# Swapping side chains on a minibinder for a Bacteroidota nuclear pore complex subunit

A tyrosine sits on a helix of the target, a nuclear pore complex subunit from Bacteroidota, offering both an aromatic face and a hydroxyl group. Around it lie nonpolar side chains and several glutamates.

Target sequence: MLLCKKILPTKNTPELVLNPDGVIVIKGRSISGEVKGLPPQVDAWLEEYLSDPAESTIIEIRLEYIGGFSSGYYVEIVKKIKTVLLKGKKLIINWYYEEGDEDILEKGECFSIYLDLPFNFVMIKDPSLHKKL

Starting minibinder, 89 residues: GPLTPKQKELRKILLQTKTIDLFIMNKYERIVMAGKISQADQDEVDALEAKTEAKLAELGNYKNLTDGEFNRLLREIESLHAQIEKILQ

A model of the two together, with the target as the first chain:
């Protein structure tokens, strides 16, 4: 039985929540220079999940900050999960961005282009971020 | 306000160019983490990327650029990308 796995965030990497029901959460900060490839425990979990994936896989991505060099780590997670489509399963990508954060929105648009996958771009209204003057 | 059809096309080109930059820099990061690049080459890539980022910022002001200015910036970025890619080989 595949269990839910939670990877705690570091100063340079986001929190990951890996649910066997197909809900994958990537949340926090992605700062450059941290990791080549996936953490071994994430890679092992994904290998097992992808052997018999849920009918729908939903990836929730809320990155508050993306450093210039580190975005590929989380691109690799989505690339790996994209293979559920080869098994005829559904894949939904929700990219969250705070109102006014054009940089995070644009990075999500770039990831969608690179991965050749449609993303749903979901605006989050946050009055504290709205006033970054 | 809403973008004109011309401005939508320019924004699409801008996003495509930013996407190329993102994945060149992703490749660079992997090479650095693998220890497969000298400090001198890292310094050179960093300097080229700083120039590229400045030109991408100028390209982001596409609403205020003539077609000639936009195309010149695009060619300059493509040249910088080619120089970075050569170092990363």
């Amino acid at each position: 039985m595949l269990l839910c796995k939670k990877i705690l965030p570091t100063k340079n990497t986001p929190e990951l929540v890996l649910n066997p029901d197909g809900v994958i959460v990537i949340k926090g900060r992605s700062i450059s220079g941290e990791v080549k490839g996936l953490p071994p425990q994430v890679d092992a979990w994904l290998e097992e999940y992808l052997s018999d994936p849920a009918e729908s896989t939903i990836i929730e991505i809320r990155l508050e900050y993306i450093g210039g060099f580190s975005s590929g780590y989380y691109v690799e997670i989505v690339k790996k999960i994209k293979t559920v489509l080869l098994k005829g399963k559904k894949l939904i990508i929700n990219w969250y961005y705070e109102e006014g954060d054009e940089d995070i929105l644009e990075k999500g648009e770039c990831f969608s282009i690179y991965l050749d996958l449609p993303f749903n771009f979901v605006m989050i209204k946050d009055p504290s971020l709205h006033k970054k003057l | 306000g809403p973008l004109t059809p011309k401005q939508k096309e320019l924004r699409k080109i801008l996003l495509q160019t930013k996407t190329i930059d993102l994945f060149i820099m992703n490749k660079y990061e992997r090479i650095v983490m693998a220890g497969k690049i000298s400090q001198a080459d890292q310094d050179e890539v960093d300097a080229l990327e700083a120039k590229t980022e400045a030109k991408l910022a100028e390209l982001g002001n596409y609403k205020n650029l003539t077609d000639g200015e936009f195309n010149r910036l695009l060619r300059e970025i493509e040249s910088l990308h080619a120089q970075i890619e050569k170092i990363l080989q």

Every structure and every verdict on binding here comes from computation, with no experiment behind it. Each variant carries swaps in the binder and is compared with the baseline, the best design so far.

## L15K and R30Y

What happens when helix 1 gains a charge through L15K and loses one through R30Y? Predicted affinity decreases sharply. L15 originally rests against target E106 and E109, and R30 forms a salt bridge with target E76, but the variant cannot be placed reliably. Either swap could be responsible, and neither is kept.

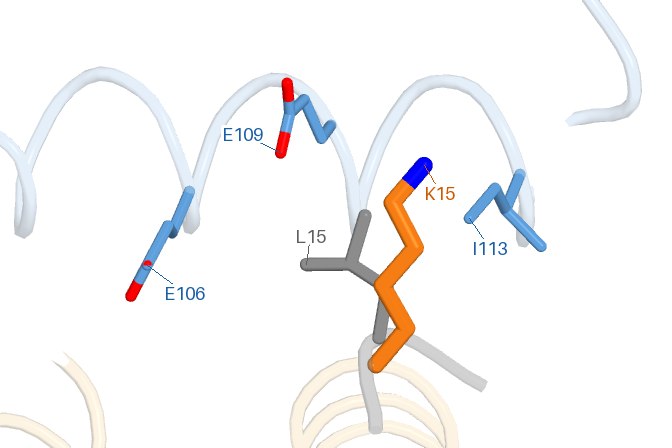
L15K near target E106, E109 and I113, with the old side chain gray, the new one orange and target residues blue. The close-ups each come from a single predicted structure, whose polar contacts are dashed; some don't hold up in repeat predictions, and the text doesn't count them.

## L22V

Can a smaller side chain, L22V, serve in the middle of helix 1? The modelled interaction gets weaker. Leucine reaches target F111, whereas valine leaves the binding arrangement uncertain. Being a carbon shorter, it probably falls short of that ring, so L22 stays.

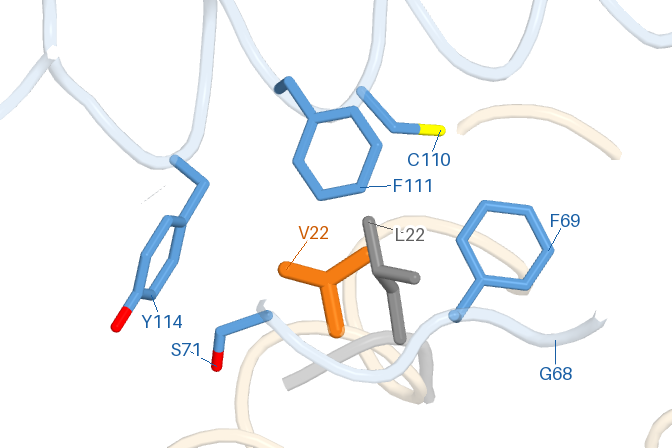
L22V among target F69, S71, C110, F111 and Y114.

## F23A

And if the next residue gives up its ring, as F23A? This variant comes out ahead in the prediction and becomes the baseline. Phenylalanine and alanine both lie against target Y114, which suggests that a methyl group is enough and the ring crowds the tyrosine.

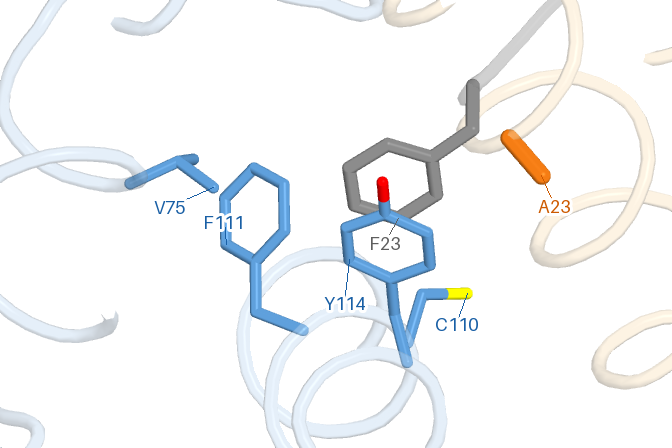
F23A beside target V75, C110, F111 and Y114.

## T19F

How does a ring fare one turn earlier, with T19F? It is predicted to diminish binding greatly. In the starting design threonine nestles against target I113 and Y114; with phenylalanine, no dependable complex emerges. The space seems too tight, and T19 remains.

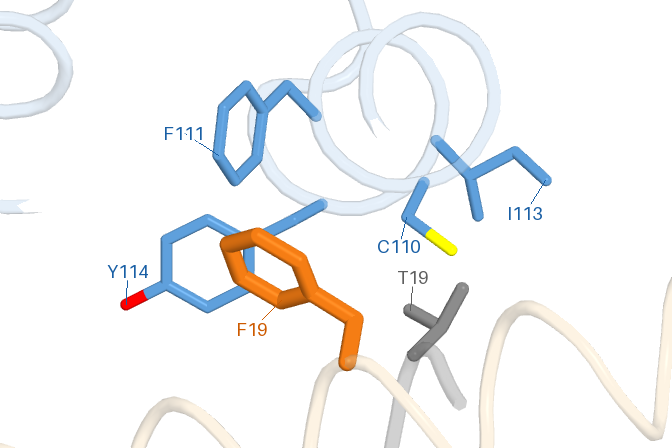
T19F facing target C110, F111, I113 and Y114.

## L15I

Does moving a branch point, L15I, matter? Yes, predicted affinity increases, and the swap is carried forward. Leucine touches target E106 and E109, while isoleucine keeps only E106. Farther along helix 1, L22 gains contact with target C110, Y28 with target F69 and E29 with target V35, so the helix may settle more snugly.

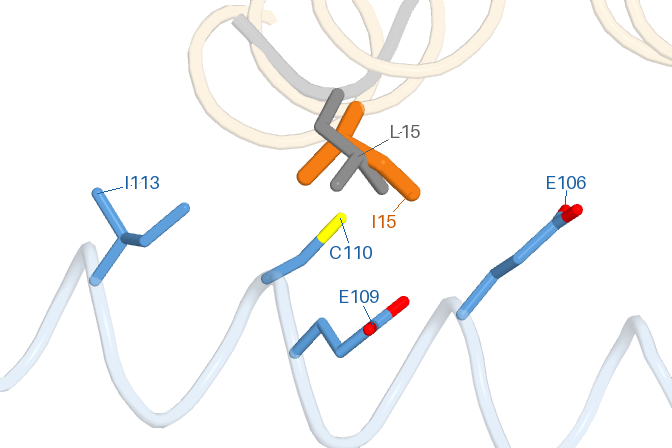
L15I alongside target E106, E109, C110 and I113.

## M33D

What does an acid, M33D, do near the end of helix 1? Predicted binding is essentially unchanged, and the baseline stands. Methionine leans on target V35, whereas aspartate only grazes target K36 and G37. Elsewhere, K18 gains a salt bridge to target D103 and E29 loses its hydrogen bond to target S71. Position 33 appears peripheral.

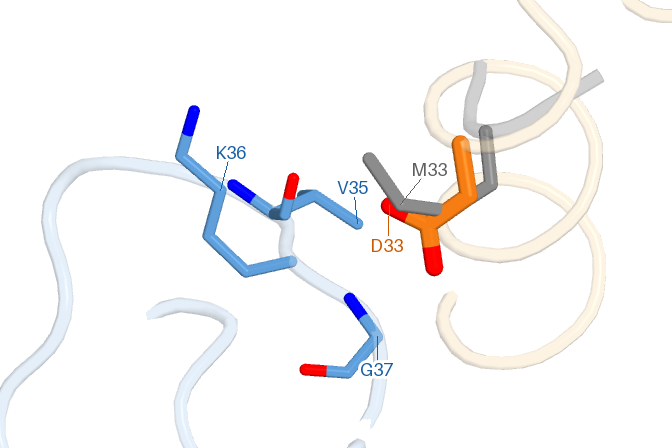
M33D next to target V35, K36 and G37.

## N26H and E29F

Suppose helix 1 takes two rings at once, N26H and E29F: what follows? The variant is predicted to bind far more tightly, and both swaps join the baseline.

N26 hydrogen-bonds to target S71 and Y114. Histidine keeps the Y114 bond, adds one to target E76 and fits against target G72 and V75. At position 29, glutamate's contacts with target V35 and S71 give way to a phenyl ring lying across target F69, G72, Y73 and E76. Glycine has no side chain, so G72 plausibly leaves a hollow for a nonpolar group, and removing an acid near E76 may ease repulsion. This comparison alone cannot divide the credit.

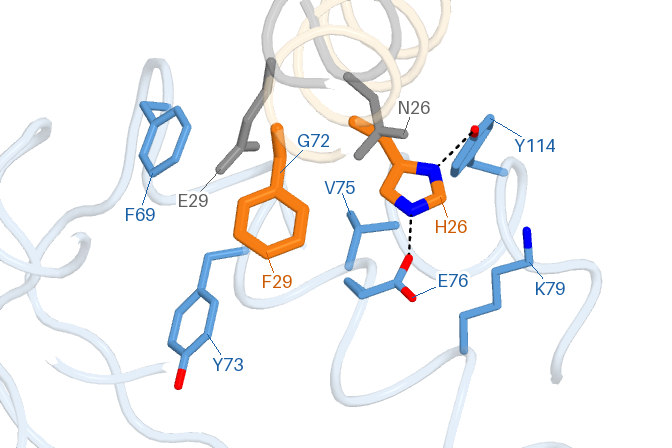
N26H and E29F with target F69, G72, Y73, V75, E76 and Y114.

## R30N and A47R

What if R30N removes an arginine from helix 1 while A47R adds one to helix 2? The prediction comes out about level, and neither is adopted. R30 pairs with target E76 but also sits near the positive target K79. Asparagine hardly reaches E76, so lost attraction and relieved repulsion may cancel. Position 47 makes no lasting contact in either form.

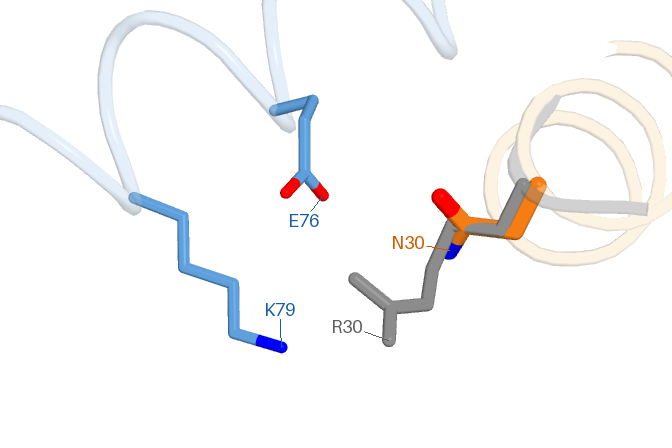
R30N near target E76 and K79.

## H81F

Does H81F, in helix 3, make a difference? Predicted affinity holds steady, so H81 is retained. Neither histidine nor phenylalanine engages the target consistently, which fits a position away from the interface.

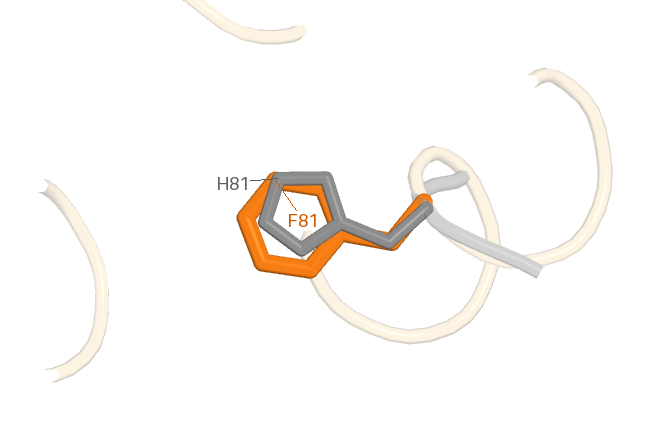
H81F, with no target residue close enough to be drawn.

## Y28W

How about a broader ring on helix 1, Y28W? The modelled interaction is about as strong as before, and tyrosine stays. Both side chains meet target F69, and tryptophan's extra surface finds no new partner.

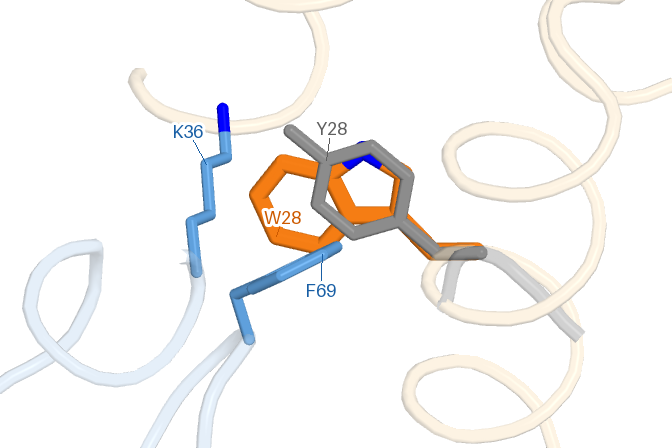
Y28W beside target K36 and F69.

## F29V

Does position 29 need its ring, or will F29V do? The variant roughly ties with the baseline in the prediction, leaving F29 in place. Valine still covers target F69, G72 and Y73, though it misses E76. Meanwhile H26 loses touch with target G72, Y28 gains a hydrogen bond to target K36, and E49 reaches target G68. Nonpolar character seems to count for more here than aromaticity.

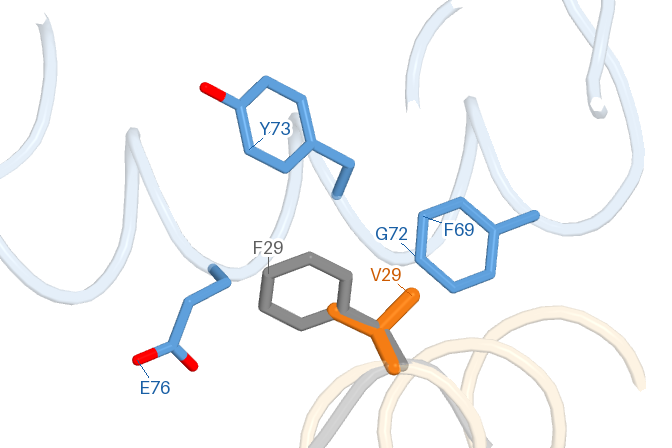
F29V against target F69, G72, Y73 and E76.

## R30F

What comes of trading the neighboring charge for a ring, R30F? Predicted binding scarcely moves, and the swap is set aside. Phenylalanine lies against target E76, giving up both the salt bridge and the like-charge encounter with target K79. Added contacts from K18 to target C110 and E49 to target G68 bring no evident advantage.

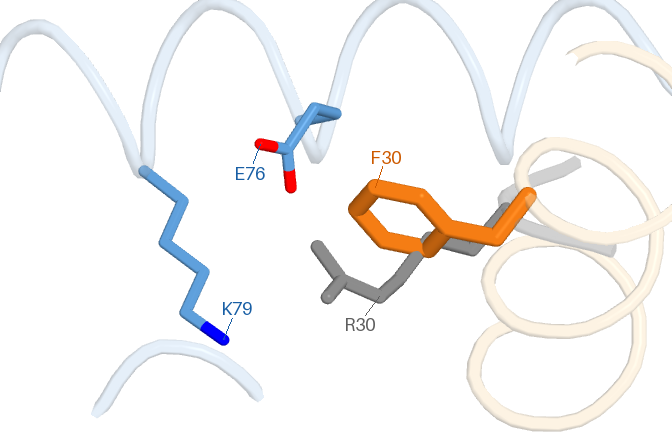
R30F next to target E76 and K79.

## T19I and V32I

How do two modest swaps on helix 1, T19I and V32I, play out? The variant falls far behind in the prediction and is dropped. In the baseline, T19 touches target C110 and Y114, and V32 touches target F69. The binder now docks differently, with neither isoleucine holding a stable contact. Crowding at position 19 would agree with T19F, but V32I could also be to blame.

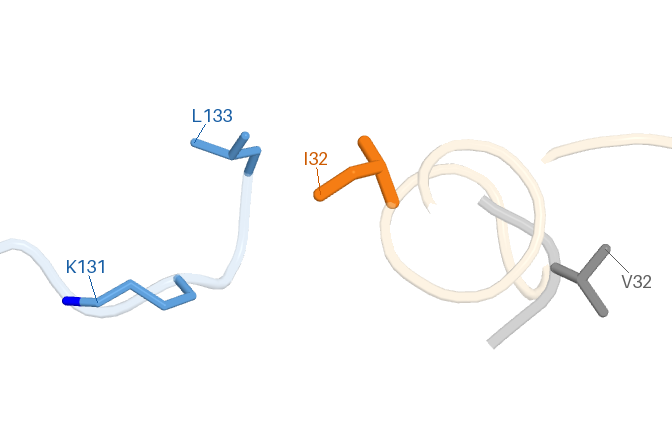
V32I with the old binder laid onto the new pose, near target K131 and L133.

## R30L

Would an aliphatic side chain, R30L, change anything? There is no appreciable shift in predicted affinity, so arginine stays. Leucine merely brushes target E76 and carries no charge to oppose target K79. Together with asparagine and phenylalanine, it suggests that the salt bridge is dispensable. That makes L15K the likelier cause of the loss seen with R30Y, although neither is tested alone.

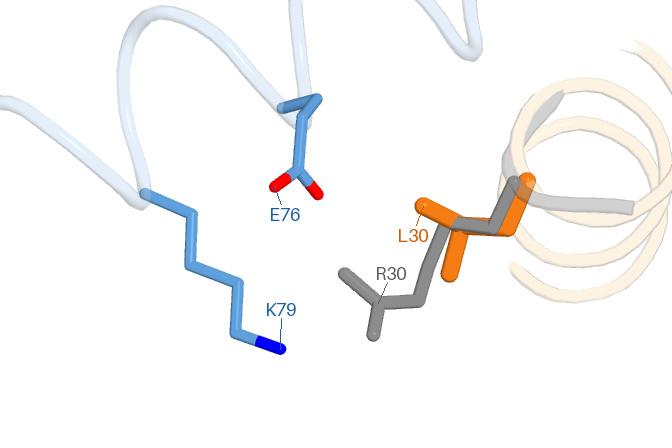
R30L alongside target E76 and K79.

## H26N

What happens if H26N restores the original asparagine while F29 remains? The modelled interaction keeps about the same strength, and the baseline retains histidine. Like histidine, asparagine contacts target V75 and hydrogen-bonds to target E76 and Y114; it also bonds to target K79 and the backbone of G72. This separates the earlier pair: the large gain survives without N26H, so E29F appears to supply most of it.

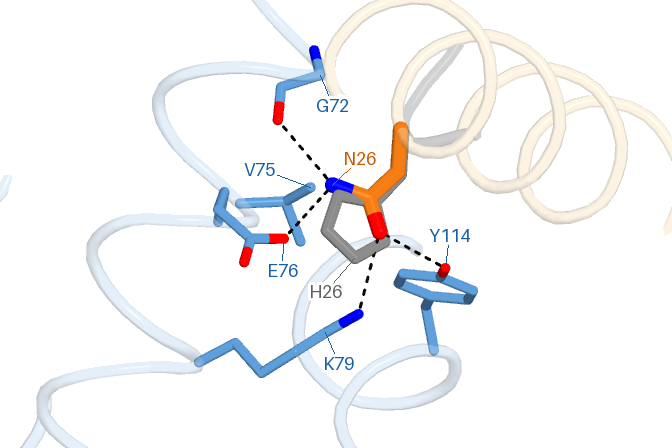
H26N among target G72, V75, E76, K79 and Y114.

## K18E

What does reversing a charge on helix 1, K18E, do? The two designs come out about even in the prediction, and lysine is kept. Its salt bridges to target D103 and E106 are replaced by an acid close to E106, which would ordinarily be unfavorable. E18 and I15 now touch target C110, and E49 touches target G68. These may compensate, but the contacts do not fully explain the tie.

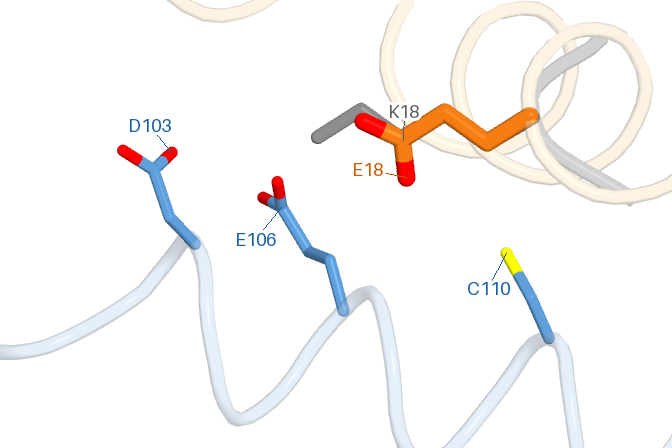
K18E facing target D103, E106 and C110.

## The best design and what the target favors

The best design carries L15I, F23A, N26H and E29F, and is predicted to bind far more tightly than the start, with a confidently modelled interface.

Final sequence: GPLTPKQKELRKILIQTKTIDLAIMHKYFRIVMAGKISQADQDEVDALEAKTEAKLAELGNYKNLTDGEFNRLLREIESLHAQIEKILQ

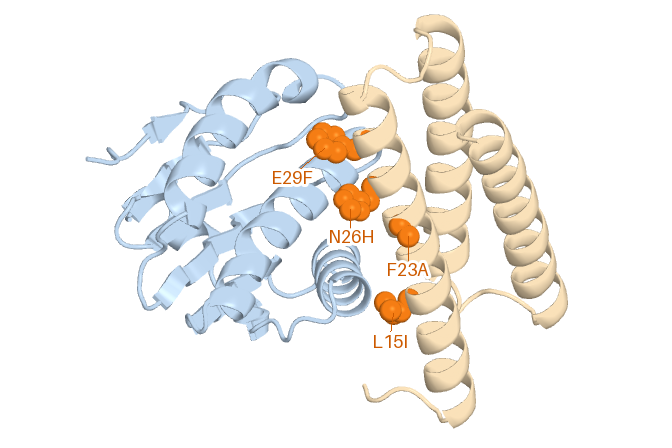
The whole final complex, with the target pale blue, the binder pale orange and side chains that differ from the start as orange spheres.

The predictions favor a helix laid closely across the target's nonpolar surface, from F69 to Y114. Binder position 29 does best with a hydrophobic side chain, phenylalanine or valine, over target F69, G72 and Y73. Position 22 favors leucine's reach toward target V75, C110 and F111. Beside target Y114, small residues are preferred, threonine at 19 and alanine at 23, along with a hydrogen-bonding histidine or asparagine at 26. Isoleucine is favored over leucine at 15, and either tyrosine or tryptophan serves at 28.

The salt bridges from binder positions 18 and 30 appear optional, and the swaps at 33, 47 and 81 change little. What the predictions discourage is a bulky ring at 19 or 23, valine at 22 and glutamate at 29, as well as the pairs L15K with R30Y and T19I with V32I.